Researcher: The target is a RelE/ParE family toxin from a type II toxin-antitoxin system of Cyanophyceae. Its site combines helices with a stretch of strand, and the binder is a nanobody.

Target sequence: MLKKLAKVHGNSFDELVKQVLKNLIENPYPINSRQEPLQKKSKLPQGLTFHKLEFKFGQGASGQIRLMYLVNTTTSVIKLVWIYTHEQFEKRPDDKDLRSVIQQILED

Starting nanobody: EVQLLESGGGEVQPGGSLRLSCAASGFTFRYAFMSWYRQAPGKQREWVSTIFPGGTAIYAESVKGRFTISRDNAKNTLYLQMSSLRAEDTAVYYCARSSGLEVVPGSIESPGVWGQGTLVTVKP

Computed backbone of the complex, before any changes:
Amino acid sequence: MLKKLAKVHGNSFDELVKQVLKNLIENPYPINSRQEPLQKKSKLPQGLTFHKLEFKFGQGASGQIRLMYLVNTTTSVIKLVWIYTHEQFEKRPDDKDLRSVIQQILED
Amino acid sequence: EVQLLESGGGEVQPGGSLRLSCAASGFTFRYAFMSWYRQAPGKQREWVSTIFPGGTAIYAESVKGRFTISRDNAKNTLYLQMSSLRAEDTAVYYCARSSGLEVVPGSIESPGVWGQGTLVTVKP
């Protein structure tokens, strides 16, 4: 679906994501991002925060893109957790899956 | 220990198709960011495609519309379906597990583990 939308609009979705990532290294907390909680007593290490960035590519719910990422406030490293559309998830992926992805990222 | 083993490479005529596979072990595959890279003789290794946990995929512009990345979480296997192959697609193709795509000063990606590669040759 996202690939189809990129084809139709002439700008590739891949290039948009790359540009969004470059922008995050300069400003990890843009106005279209917010800090997100992790529930069920999940705890991130100190200096690590979890965020959701919202941006558009194309139209409708399938064009409403959500990017979830971690910020290490000490090292300025940004690590991606999940990318999805509003069509795939009204709010966000299940917390169990989010915690599992984050845990594997941190264990690396 | 993490292991990645690519297969499916070979010789193909221009316009042809190949499907690459990557068997993965030593980690929880379904939670990993998985990528394909390639390296042509005398050139730098270049990113081809990444598939996120949950199945969302992104592609390099040079392969968009011709290559499809996919994953089978039950078999711990990553795939790259290549079609409309061209001479410039000739390269060793590498499967990679990323620690989540990292964005650091001067770099967008930081893959943690690589396979040994599989050679794709598109005949002139």
């Amino acid at each position: 679906m996202l690939k189809k939308l990129a084809k139709v609009h002439g700008n590739s979705f891949d290039e948009l994501v790359k540009q969004v990532l470059k922008n995050l290294i300069e400003n990890p907390y843009p106005i279209n991002s917010r800090q997100e909680p992790l529930q069920k007593k999940s705890k991130l290490p100190q200096g690590l925060t979890f965020h959701k960035l919202e941006f558009k590519f194309g139209q409708g719910a399938s064009g409403q893109i959500r990017l979830m990422y971690l910020v290490n406030t000490t090292t300025s490293v940004i690590k991606l957790v999940w990318i999805y559309t509003h069509e795939q998830f009204e709010k966000r992926p299940d917390d169990k899956d989010l915690r599992s992805v984050i845990q594997q990222i941190l264990e690396d | 220990e993490v292991q990645l083993l690519e297969s499916g490479g070979g010789e193909v005529q221009p316009g042809g198709s190949l499907r690459l596979s990557c068997a993965a072990s030593g980690f929880t595959f379904r939670y990993a960011f998985m990528s394909w890279y390639r390296q042509a003789p005398g050139k730098q290794r270049e990113w081809v495609s990444t598939i996120f946990p949950g199945g969302t995929a992104i592609y390099a512009e040079s392969v968009k519309g011709r290559f499809t990345i996919s994953r089978d979480n039950a078999k711990n296997t990553l795939y790259l379906q290549m079609s409309s192959l061209r001479a410039e697609d000739t390269a060793v193709y590498y499967c990679a597990r990323s620690s989540g795509l990292e964005v650091v000063p001067g770099s967008i990606e930081s893959p943690g583990v690589w396979g040994q590669g599989t050679l794709v040759t598109v005949k002139p």

How do they meet?

Modeller: Every structure and binding outcome here comes from computation, not measurement. The nanobody's F33, F52 and L101 gather around L80 on the target's strand. Its I58 and V103 lie along the target helix bearing D14, V17 and L21, while its R30 and R97 form salt bridges with target D97 and D108.

Researcher: With that as the working design, what does A32S/T56G do?

Modeller: It gives a much poorer predicted binder, with no reliable placement. A32 in CDR1 only grazes target Q104, whereas T56 in CDR2 rests on target I83 and hydrogen-bonds to its backbone. Either change could be responsible.

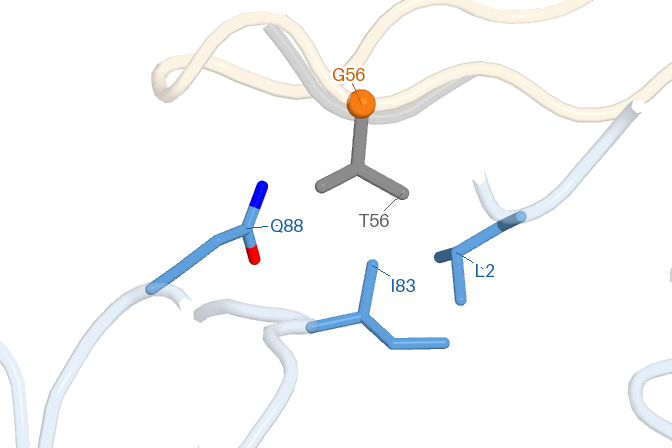
T56G overlaid on the earlier pose near target L2, I83 and Q88, with the old side chain gray, the new residue orange and the target blue. Throughout, dashed lines are the polar contacts of just the one model drawn; the text goes by what most predictions agree on, which may be fewer bonds.

Researcher: And Y31N/S99Y, in CDR1 and CDR3?

Modeller: This too is a far poorer predicted binder, and its pose is uncertain. Asparagine may cover target S100 and V101 less well than Y31 does, and tyrosine may crowd target D108 where the small S99 fits.

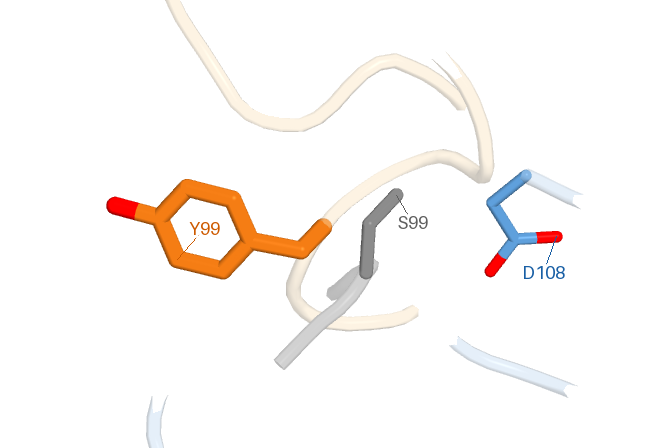
S99Y overlaid on the earlier pose beside target D108.

Researcher: What about F52L in CDR2?

Modeller: The result is a poorer predicted binder. F52 lies against target L80, W82 and I83. Leucine is still hydrophobic but probably fills that patch less fully, though there is no dependable pose to confirm it.

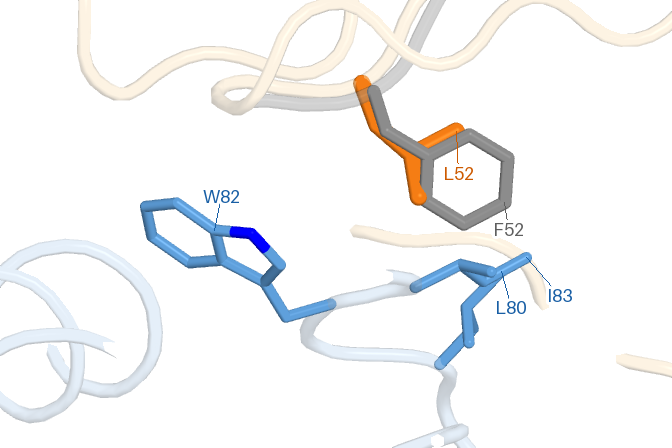
F52L with target L80, W82 and I83.

Researcher: Suppose the step is F52L/G54L.

Modeller: That makes a much poorer predicted binder, again without a settled pose. G54 just brushes target W82. The drop exceeds that of F52L alone, suggesting that a side chain at 54 crowds or strains CDR2.

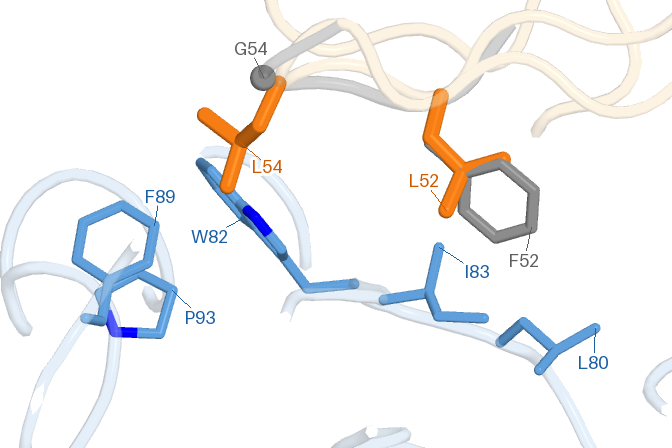
F52L/G54L overlaid on the earlier pose with target L80, W82, I83, F89 and P93.

Researcher: How does F52A fare?

Modeller: It is a far poorer predicted binder and cannot be placed reliably. Only a methyl group remains to cover target L80, W82 and I83. The decline from phenylalanine to leucine to alanine suggests that this patch needs hydrophobic bulk.

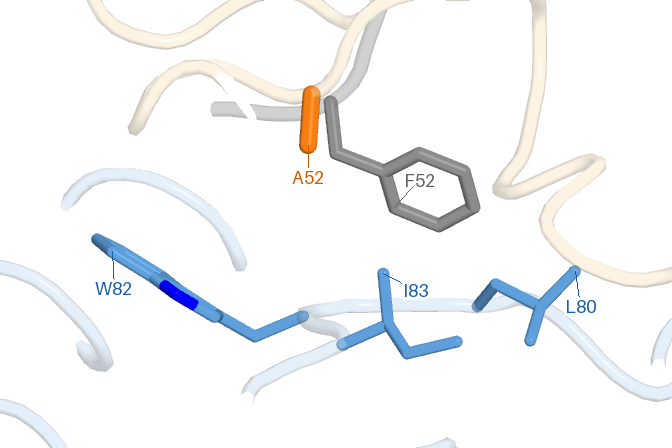
F52A overlaid on the earlier pose with target L80, W82 and I83.

Researcher: What comes of G106I in CDR3?

Modeller: A poorer predicted binder, with no clear pose. G106 hardly meets target I25, so the contacts explain little. A branched residue may restrict a loop shape that glycine allows.

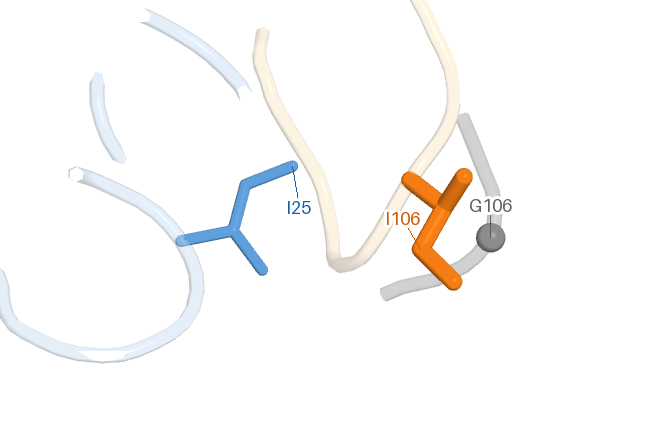
G106I beside target I25.

Researcher: And F27P/I58E/G100N, a change in each CDR?

Modeller: Together they make a much poorer predicted binder, with unresolved placement. I58 sits against target D14 and V17, so glutamate could repel the aspartate. F27 only skims target Q104, and G100 target L80 and I105, but replacing either could distort a loop.

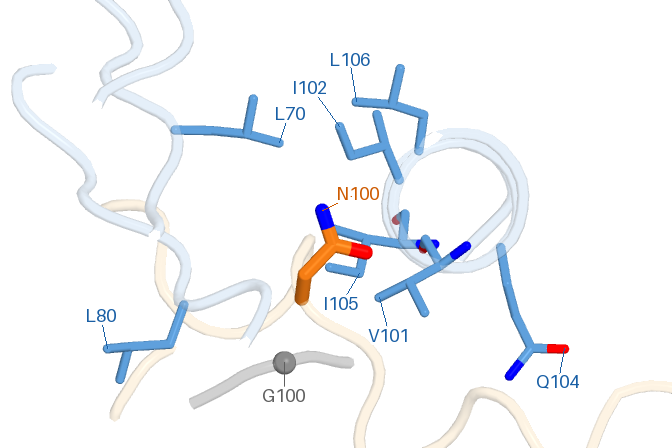
G100N overlaid on the earlier pose with target L70, L80, V101, I102, Q104, I105 and L106.

Researcher: What does T56F do?

Modeller: It yields a better predicted binder and becomes the working design. The hydrogen bond to target I83 goes, but the ring keeps contact with I83 and reaches target F13. Covering this hydrophobic surface plausibly helps, even as framework W47 leaves target K18.

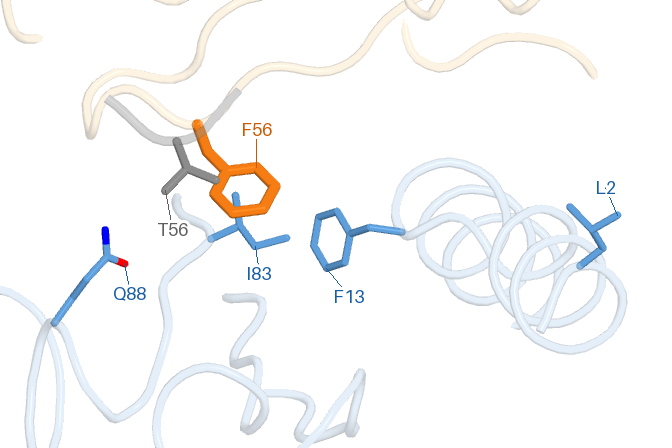
T56F with target L2, F13, I83 and Q88.

Researcher: What about F33Y in CDR1?

Modeller: That variant is a far poorer predicted binder and lacks a trustworthy pose. F33 nestles against target L80 and V81. Tyrosine adds just a hydroxyl, which may find neither room nor a polar partner there.

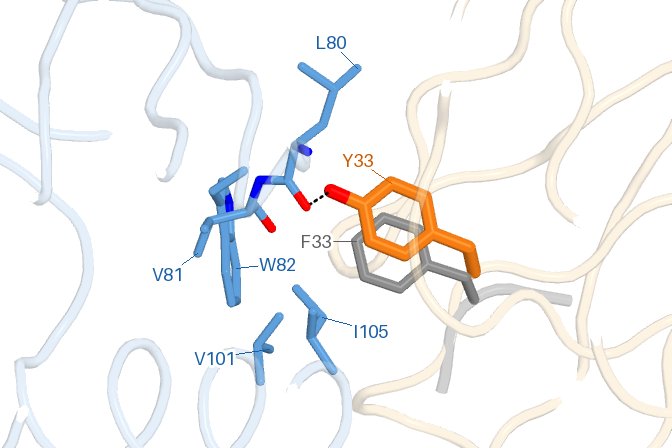
F33Y with target L80, V81, W82, V101 and I105.

Researcher: How about Y31L/I58L/V103P?

Modeller: This is a better predicted binder, and all three changes carry forward. L31 loses tyrosine's hydrogen bond to target D97 but adds contact with target W82. L58 meets target D14 and V17, which I58 no longer holds steadily after T56F. In CDR3, P103 merely grazes target K18, giving up valine's hydrophobic contacts and its backbone hydrogen bond with target I78.

The pose also shifts. The nanobody's T28 backbone bonds to target Q104 and its W47 returns to target K18, while its L101 loses backbone pairing with target L80. No single change can take the credit.

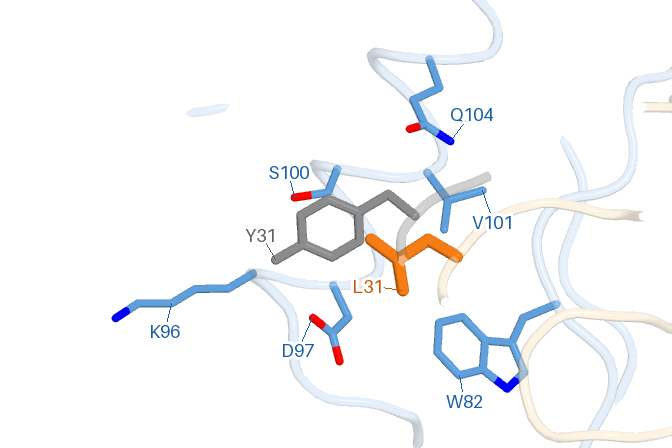
Y31L with target W82, K96, D97, S100, V101 and Q104.

Researcher: What happens with F56G/S110R?

Modeller: Predicted binding is about the same, so the working design stays. G56 only brushes target L2 and K3, where the ring covers L2, F13, V17 and I83. CDR3 position 110 has no stable contact either way. The nanobody's F52 and L58 gain target V17 and K18 respectively, perhaps compensating, so the ring seems dispensable in this setting.

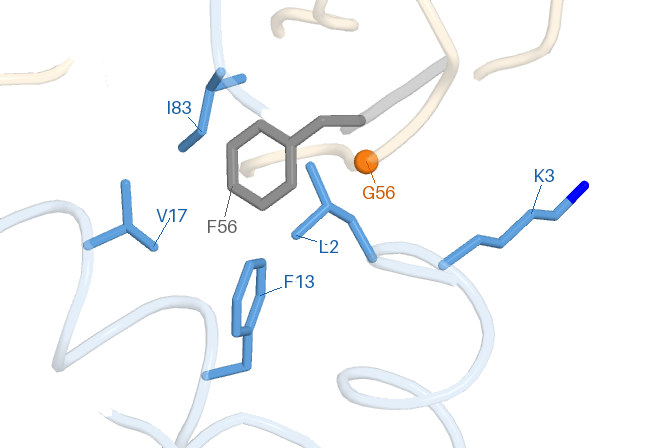
F56G with target L2, K3, F13, V17 and I83.

Researcher: And A57T in CDR2?

Modeller: It is a comparable predicted binder and is not kept. Alanine scarcely reaches target D14, and threonine makes no lasting contact.

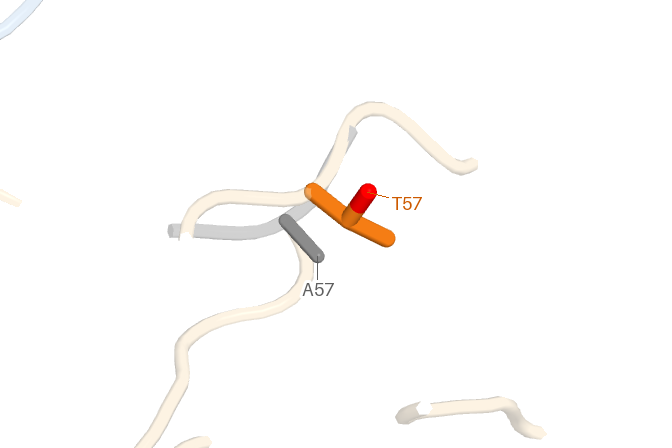
A57T, with no target residue close enough to draw.

Researcher: What about A57T/I108L?

Modeller: The pair makes a better predicted binder, the new working design. T57 only skims target D14, and CDR3 position 108 has no steady contact before or after. Elsewhere, the nanobody's P105 gains target K22, and its K64 no longer sits near the like-charged target K18. Since A57T alone is neutral, I108L probably helps indirectly, by itself or with T57.

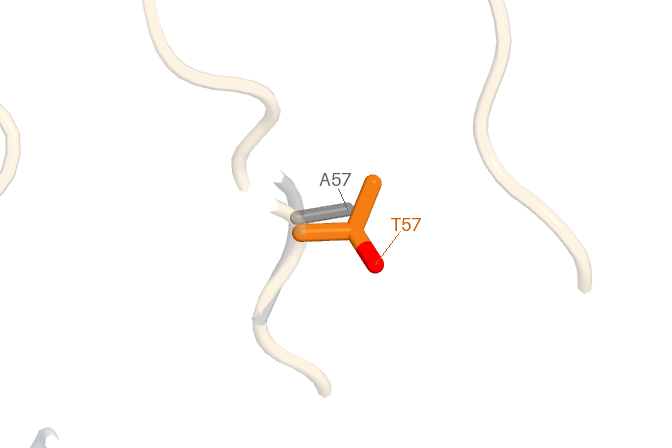
A57T in the A57T/I108L variant, with no target residue near enough to show.

Researcher: How does P53F/L58H, both in CDR2, turn out?

Modeller: It is a poorer predicted binder. Position 53 still touches target W82, while H58 keeps target D14 but trades V17 for K18. The nanobody also loses F33's contact with target V81, P105's with K22 and Y59's backbone bond to D14. Either the bulkier 53 or the more polar 58 could disturb the fit.

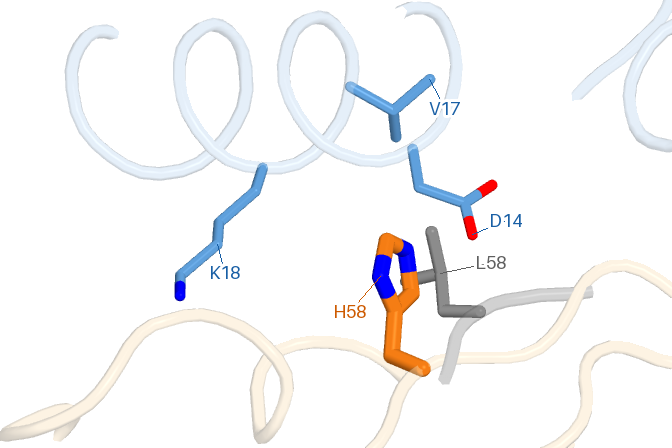
L58H with target D14, V17 and K18.

Researcher: And T28Y/R30N/R97M?

Modeller: A much poorer predicted binder results, with no credible pose. It removes the CDR1 and CDR3 arginines that pair with target D97 and D108, a likely cause. T28 bonds to target Q104 through its backbone, but tyrosine there could interfere too.

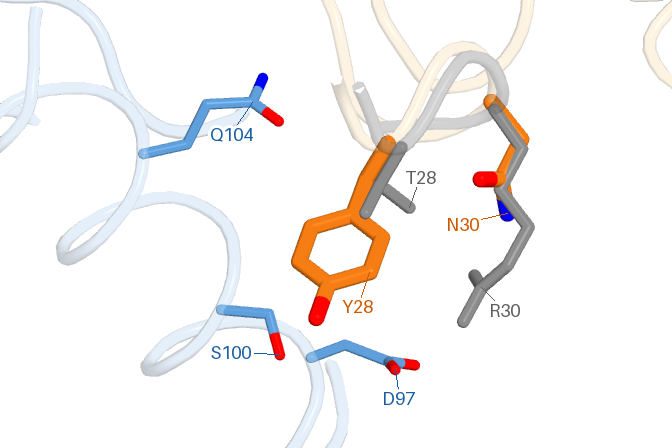
T28Y/R30N overlaid on the earlier pose with target D97, S100 and Q104.

Researcher: What does G54M/Y59R/R97Y give?

Modeller: A far poorer predicted binder. In CDR2, M54 gains packing against target W82 and F89, and R59 makes a salt bridge with target D14. But Y97 loses the bridge to target D108, T28 its bond to target Q104, and L101 its hold on target L21 and I78. The new contacts apparently cannot offset these losses, though the step isolates no one change.

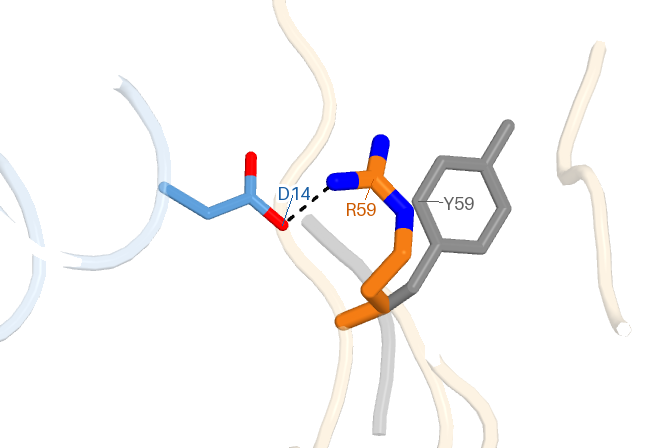
Y59R beside target D14.

Researcher: And L58I?

Modeller: Predicted binding is essentially unchanged, and leucine stays. Isoleucine keeps target D14 but loses V17, a difference this position seems to tolerate.

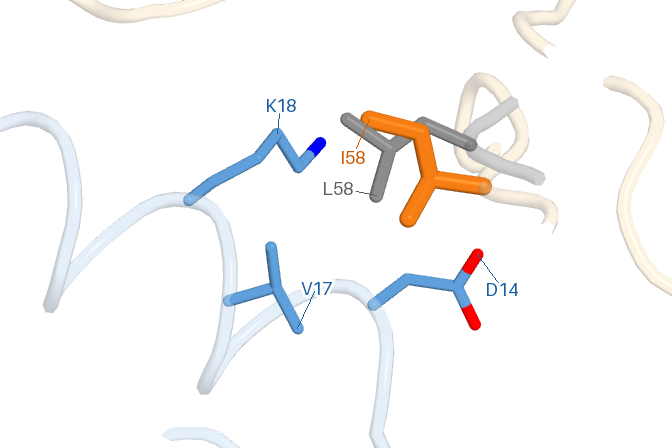
L58I with target D14, V17 and K18.

Researcher: Which design is best overall?

Modeller: The one carrying Y31L/T56F/A57T/I58L/V103P/I108L. It is a far better predicted binder than the start, with moderate confidence in its modelled interface.

Its sequence is: EVQLLESGGGEVQPGGSLRLSCAASGFTFRLAFMSWYRQAPGKQREWVSTIFPGGFTLYAESVKGRFTISRDNAKNTLYLQMSSLRAEDTAVYYCARSSGLEPVPGSLESPGVWGQGTLVTVKP

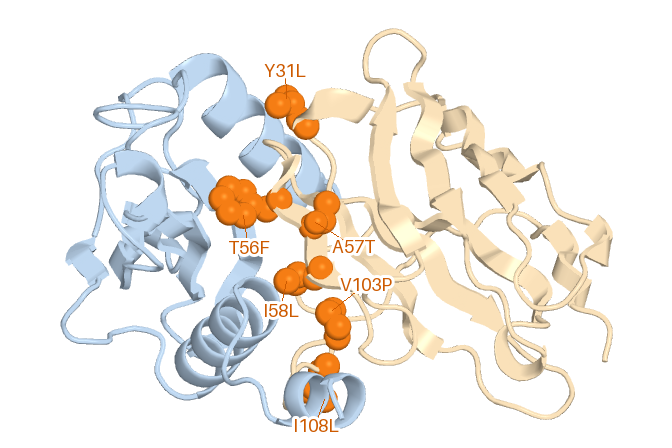
The final complex, with the target pale blue, the nanobody pale orange and side chains that differ from the start as orange spheres.

Researcher: So what does this target want from a binder?

Modeller: The predictions favor hydrophobic cover for the target strand from L80 to I83, most clearly by phenylalanines at nanobody positions 33 and 52. Phenylalanine at 56 improves on threonine, though it is not always needed. The best design also places leucine at 31 against target W82 and V101, an aliphatic residue at 58 by target D14, and L101 and V104 over target L21 and I25.

They also favor keeping nanobody R30 and R97 opposite target D97 and D108, although that evidence comes from combined changes. They disfavor a hydroxyl at 33, a smaller residue at 52 and isoleucine in place of G106, and, less certainly, bulk at 54 or a polar or acidic side chain at 58.